# Designing a nanobody against a family 19 glycoside hydrolase

The target is a glycoside hydrolase family 19 protein: MKRRSKVTSEQLLALGIDAKWLEPLEETFAKYDISTPQRQACFIGQCAHESGNFKTLQENLNYSAEGLMKTWPSRFPTKELADQYARQPAKIAGKVYNGRLGNTSEEEASKFLGRGLIQLTGKENYEHCGSSLGVDLVGNPDWLLDPKYAALSAGWFWNKKGLNSLADASDIETMTKRINGGLHGLDDRKAKIAKALSVLG

The starting nanobody, numbered sequentially along its chain: QVQLQESGGGLVQAGGSLRLSCAASGNISSIKLMGWYRQAPGKEREFVAAITRRNFKIYADSVKGRFTISRDNAKNTVYLQMNSLKPEDTAVYYCASNAGDYWGQGTQVTVSS

In silico complex, binder last:
């Protein structure tokens, strides 16, 4: 019976990934059958794109008033409104994500901004992921900043979106669409997957 | 410890085809990924396509559907079939192992309008 390929600290270092990620990644690979070098390379490459090479686990919403108006003109149509939210990431998340992803108020949306290796966002996703992992992520959203849950939540999302079969098929384009709803950053994702394949093999 | 030898470049009219080859020698067991990159004058080197031993293939968006990467394991050779060539494909094409551990010397591809 074929066994899961194991990633080493040396391989992570060659990819510029801190060794603290070894146990979280191995636990995730075991749980979600991310078992071949192809599956692992696609997973690592996509997570590297989403997390700035495993360094950024929470989205940065520290926008100026001008930045808010430029980025979300329908949510921040006036400077008066943008000034009320400027440089307040949780409040900005509340305004931006209210009415999306299972959030039903600004207060609720402010709790469930993007966290983890895949930037899990929204109350619905936190609730379903937490239920699947047997932990209360809705009550403890900052647990997604811990490497263990940052990786496991990415694995949960990966599994929910059926990405193993897309990795087997070399279908990075469809995989990317399922991750972010489009093809944003596709060239970077392909480069990171190629680098991961060159190391993991 | 790995040597890469490109061949197949040249001058071709727009809409034409070329086939590039990259033969690997030396410590070929260390090679997990073979690929092609290109560099046009005044531009940065950019990724074109790559292939693993198990035929996992990656293509840049600009060439997908026109270029095909393949391999002949018996000859330790990777091929890039370039169809429907455009003037913007004009570049020096480099073979690389493992995303840049070793590079070939490059082969010029020029596509005239």

All structures and binding outcomes here are computed predictions, not measurements.

## CDR2 and the target's helices

The first variant changes the binder's phenylalanine 56 to serine. This CDR2 ring packs against the target's Gln38, Cys42, Ser170, Ile172, Ile193 and Leu197. Compared with the starting design, our first baseline, predicted binding is far worse. No reliable pose emerges, probably because small, polar serine leaves a largely hydrophobic pocket empty.

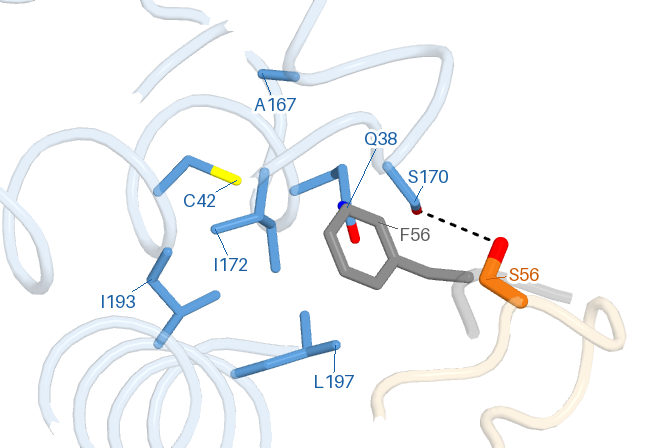
Phenylalanine 56 to serine near the target's Cys42, Ile172, Ile193 and Leu197, with the old side chain gray, the new one orange and target residues blue. Dashes in these pictures mark polar contacts in a single prediction; the description keeps to bonds found in a majority of the models.

Next is tyrosine 59 to aspartate, at a CDR2 position whose backbone hydrogen-bonds to the target's Lys190. The binder is predicted to stick about as tightly as before, and the baseline stays. The bond survives, as a backbone contact can under a different side chain.

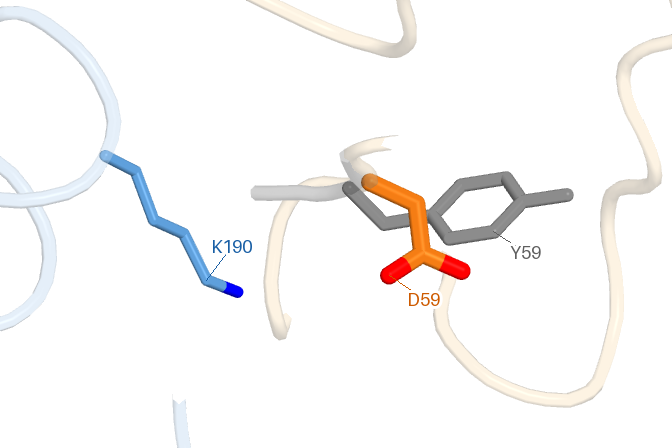
Tyrosine 59 to aspartate, with the target's Lys190.

Isoleucine 58 to valine shortens a side chain resting on the target's Ile172, Lys190 and Ala194. In this variant, the modelled hold is far weaker. The binder finds no dependable pose, which suggests that the patch needs isoleucine's full reach, down to a single carbon.

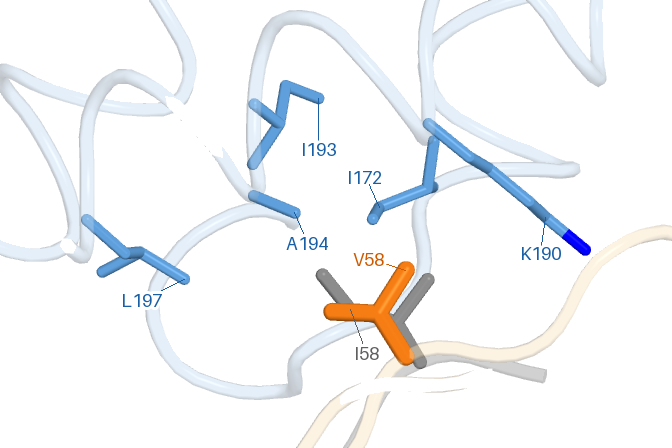
Isoleucine 58 to valine, among the target's Ile172, Lys190, Ile193 and Ala194.

## Around the target's last helix

Two changes come together: lysine 32 to tyrosine in CDR1, and threonine 52 to isoleucine in CDR2. The lysine lies against the target's Ser198 and Gly201 and hydrogen-bonds to the Val199 backbone, while the threonine touches Leu197. If both are made, the binder is expected to bind far worse. Its placement becomes uncertain. Losing the lysine's bond or crowding Leu197 could be responsible, and the pair cannot be separated.

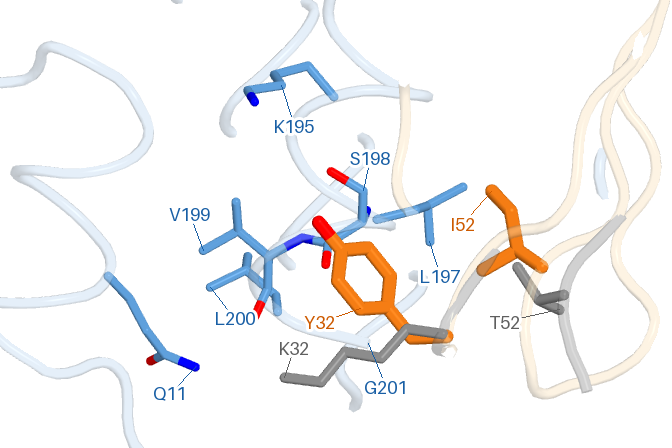
Lysine 32 to tyrosine and threonine 52 to isoleucine, laid onto the baseline's pose beside the target's Leu197 through Gly201.

Phenylalanine 56 to leucine revisits the pocket lined by the target's Cys42, Ile172, Ile193 and Leu197. With leucine in place, the binder is predicted to fall far short of the baseline, and it has no convincing pose. Taken with serine, this suggests that the pocket needs the ring's size and flat shape as well as its hydrophobicity.

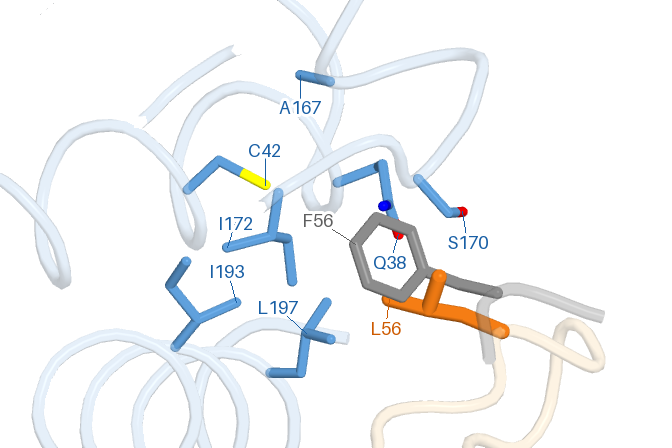
Phenylalanine 56 to leucine, near the target's Gln38, Cys42, Ile172, Ile193 and Leu197.

In CDR1, leucine 33 to phenylalanine replaces a residue lying on the target's Ala194 and Ser198. Computed binding comes out far worse, with no settled arrangement. These small target residues probably let the helix sit close, leaving little room for a rigid ring.

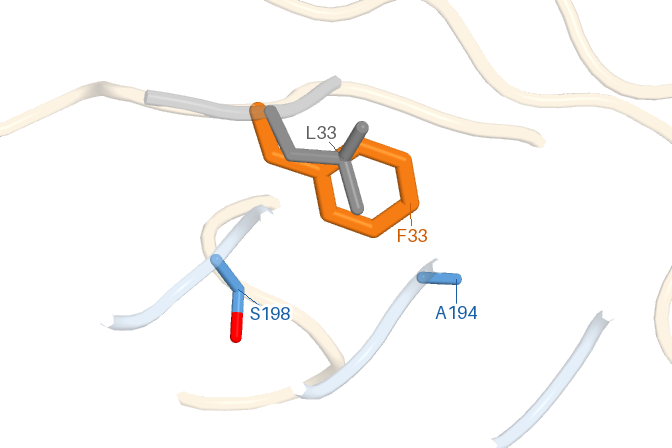
Leucine 33 to phenylalanine, laid onto the baseline's pose beside the target's Ala194 and Ser198.

## CDR2 by the Ser170 loop

Lysine 57 to histidine changes a binder residue that only grazes the target's Ser170. Put simply, the binder is predicted to stick more tightly, and this becomes the baseline. His57 packs against Ser170 and makes a backbone hydrogen bond with it, while the binder's Leu33 gains contact with the target's Leu197. The gain may reflect a snugger seating of the whole binder rather than the ring itself.

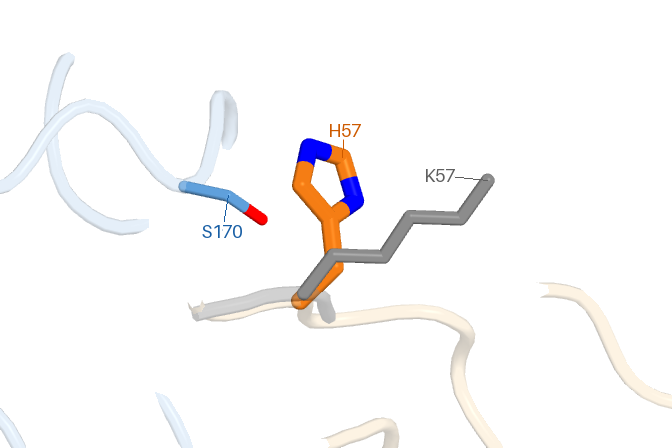
Lysine 57 to histidine, beside the target's Ser170.

Tyrosine 59 to tryptophan enlarges the residue whose backbone bonds to the target's Lys190. The predicted hold is far weaker. That bond persists, but the binder's Leu33 loses the target's Leu197, and its framework Asp61 now pairs with Lys190 while nearing the like-charged Asp187. The binder may have shifted slightly.

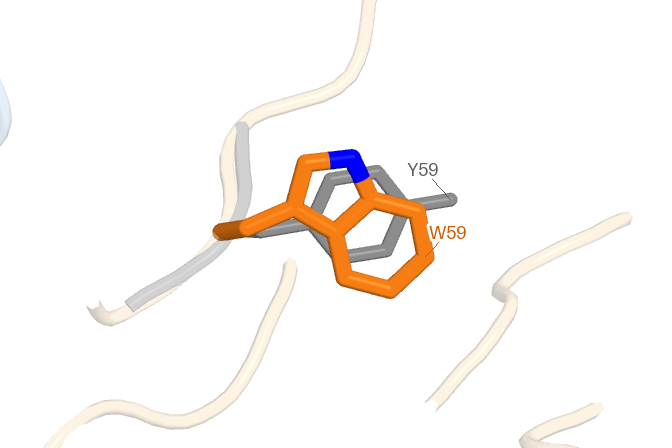
Tyrosine 59 to tryptophan, with no target residue close enough to be drawn.

## The end of the target's chain

The next variant pairs lysine 32 to arginine with threonine 52 to serine. The lysine touches the target's Ser198, Val199 and Gly201, and the threonine touches Leu197. With both changes, the binder is expected to bind better, so both carry forward. Arg32 keeps the packing and hydrogen-bonds to the backbones of Ser198 and Val199, while Ser52 makes no lasting contact. Arginine is well suited to the free carbonyls at a helix's end, though neither change can claim the gain alone.

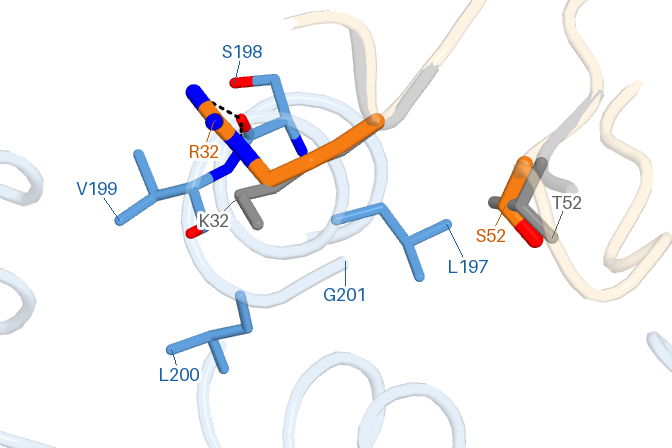
Lysine 32 to arginine and threonine 52 to serine, beside the target's Leu197 through Gly201.

Arginine 32 to methionine swaps the residue making those bonds to the target's Ser198 and Val199. In the prediction, this variant underperforms the baseline. Met32 still lies against Ser198 and Gly201, but the hydrogen bonds and the Val199 contact are gone. Length without a polar, charged tip seems insufficient.

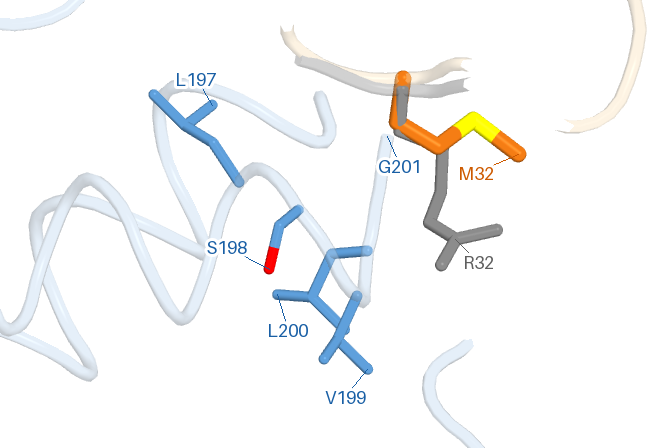
Arginine 32 to methionine, near the target's Ser198, Val199 and Gly201.

## Across CDR2

Histidine 57 to lysine restores the original residue where histidine packs on, and bonds to, the target's Ser170. Predicted binding is about equal to the baseline's, so histidine stays. Lysine loses the packing but now keeps the backbone bond. Histidine's earlier advantage seems to depend on the rest of the binder.

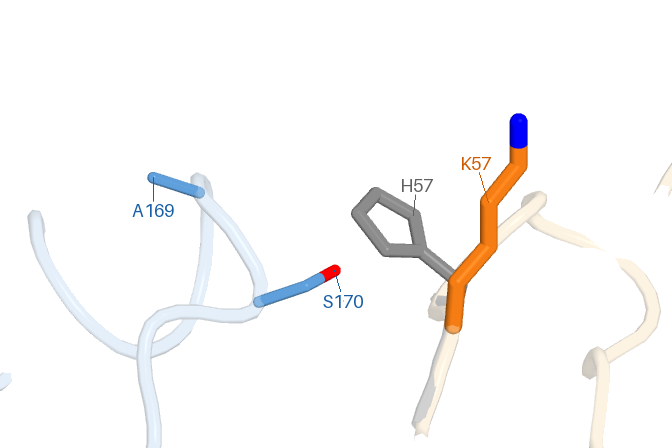
Histidine 57 to lysine, beside the target's Ala169 and Ser170.

Histidine 57 to aspartate puts an acid at the same contact with the target's Ser170. The binder is predicted to stick far less tightly, and no trustworthy pose remains. Since histidine and lysine are both tolerated, the negative charge is a plausible cause, perhaps because the target's Glu173 lies just along the chain.

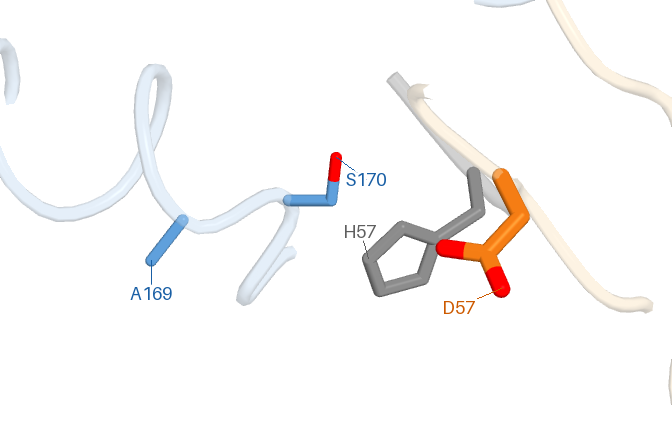
Histidine 57 to aspartate, beside the target's Ala169 and Ser170.

Serine 52 to threonine comes with tyrosine 59 to histidine. The serine has no consistent partner, and the tyrosine's backbone bonds to the target's Lys190. This variant's computed hold is weaker. Thr52 regains the target's Leu197 and His59 keeps the bond, so the contacts explain neither the loss nor which change causes it.

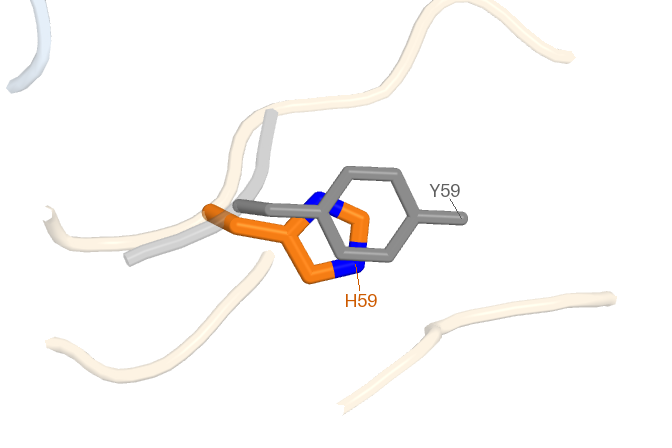
Tyrosine 59 to histidine, with no target residue near enough to be drawn.

Another pair is serine 52 to glutamine and arginine 54 to serine. Ser52 sits clear of the target, while Arg54 rests on the target's Pro37. If both are made, the binder is expected to bind far worse, and its pose is unresolved. Glutamine may crowd the interface, or the arginine's packing may be missed.

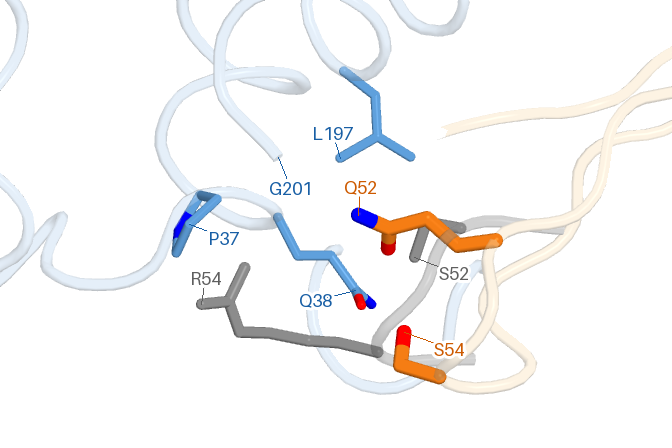
Serine 52 to glutamine and arginine 54 to serine, near the target's Pro37, Gln38, Leu197 and Gly201.

## CDR3 and the edges of the interface

In CDR3, alanine 99 to asparagine changes a residue that just brushes the target's Ser198. With asparagine in place, the binder is predicted to outbind the baseline, and the change is kept. Asn99 lightly touches the target's Ala194, Lys195 and Ser198. A polar side chain may suit this edge, but such faint contacts don't fully explain the gain.

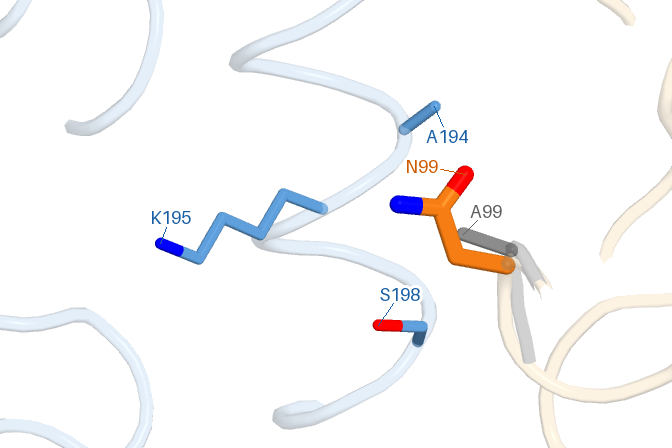
Alanine 99 to asparagine, near the target's Ala194, Lys195 and Ser198.

Next door, asparagine 98 to histidine alters another glancing contact with the target's Ser198. Modelled binding is far worse than the baseline's, with no clear pose. So light a contact hardly accounts for this, and the asparagine may instead help shape the binder's loops.

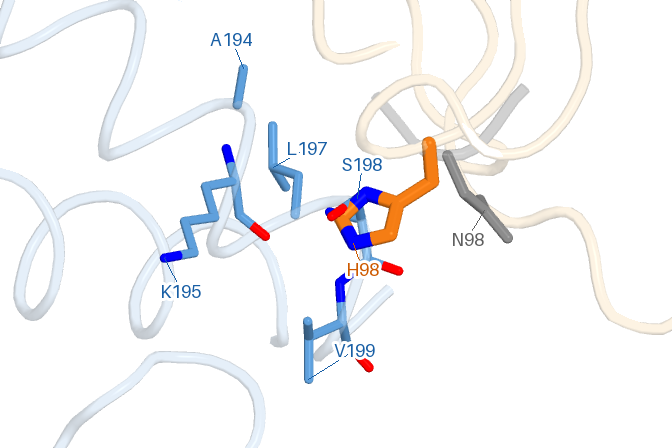
Asparagine 98 to histidine, laid onto the baseline's pose near the target's Ala194, Lys195 and Ser198.

Asparagine 98 to leucine puts a hydrophobic residue of similar size by the target's Ser198. The binder is predicted to stick far less tightly and again cannot be placed reliably. Together, the two replacements suggest that asparagine's particular shape and hydrogen bonding matter.

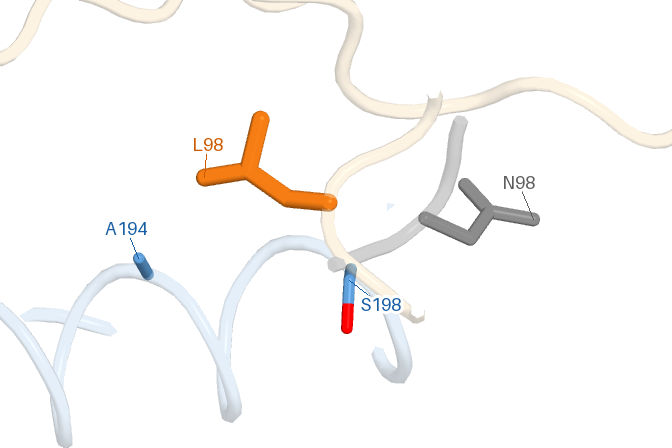
Asparagine 98 to leucine, near the target's Ala194 and Ser198.

Back in CDR2, tyrosine 59 to valine puts a small, branched residue at the backbone contact with the target's Lys190. The predicted hold is weaker. The bond remains, as in every variant here, so the contacts don't show why aspartate is tolerated and valine is not.

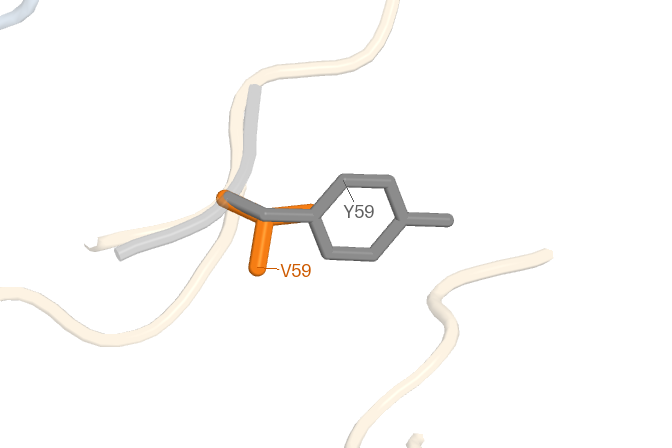
Tyrosine 59 to valine, with no target residue within drawing range.

## What this target wants

The best design carries lysine 32 to arginine, threonine 52 to serine, lysine 57 to histidine and alanine 99 to asparagine. It has a confidently modelled interface and is predicted to bind far better than the start.

Its sequence is: QVQLQESGGGLVQAGGSLRLSCAASGNISSIRLMGWYRQAPGKEREFVAAISRRNFHIYADSVKGRFTISRDNAKNTVYLQMNSLKPEDTAVYYCASNNGDYWGQGTQVTVSS

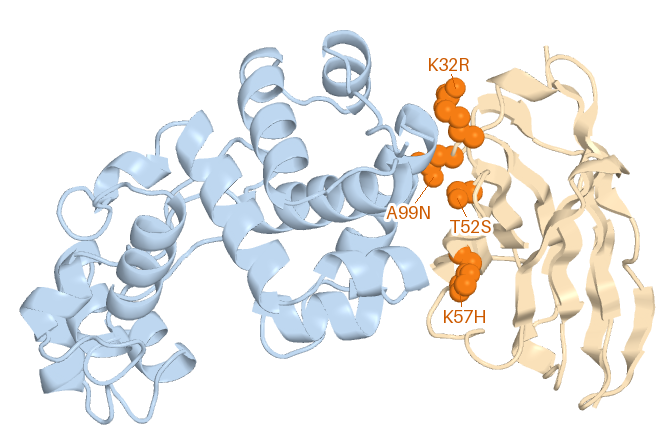
The final complex, with the target pale blue, the binder pale orange and side chains that differ from the start as orange spheres.

The predictions favor a closely fitted hydrophobic center. The binder's Phe56 fills the pocket around the target's Cys42, Ile172, Ile193 and Leu197, Ile58 covers Ile172, Lys190, Ile193 and Ala194, and Leu33 lies along the last helix. Avoid shrinking 56 or 58, or putting a bulky ring at 33.

Around that center, they favor polar contacts: the binder's Arg32 bonding to the backbone of the target's Ser198 and Val199, histidine or lysine at 57 beside Ser170, and asparagines at 98 and 99. The binder's Arg54 on Pro37 and its framework Lys64, salt-bridged to Glu173, complete the rim. A small residue at 52 looks safest, though it was never changed alone.

The models disfavor methionine at the binder's position 32, aspartate at 57, histidine or leucine at 98, and tryptophan or valine at 59, where the side chain matters even though the contact runs through the backbone.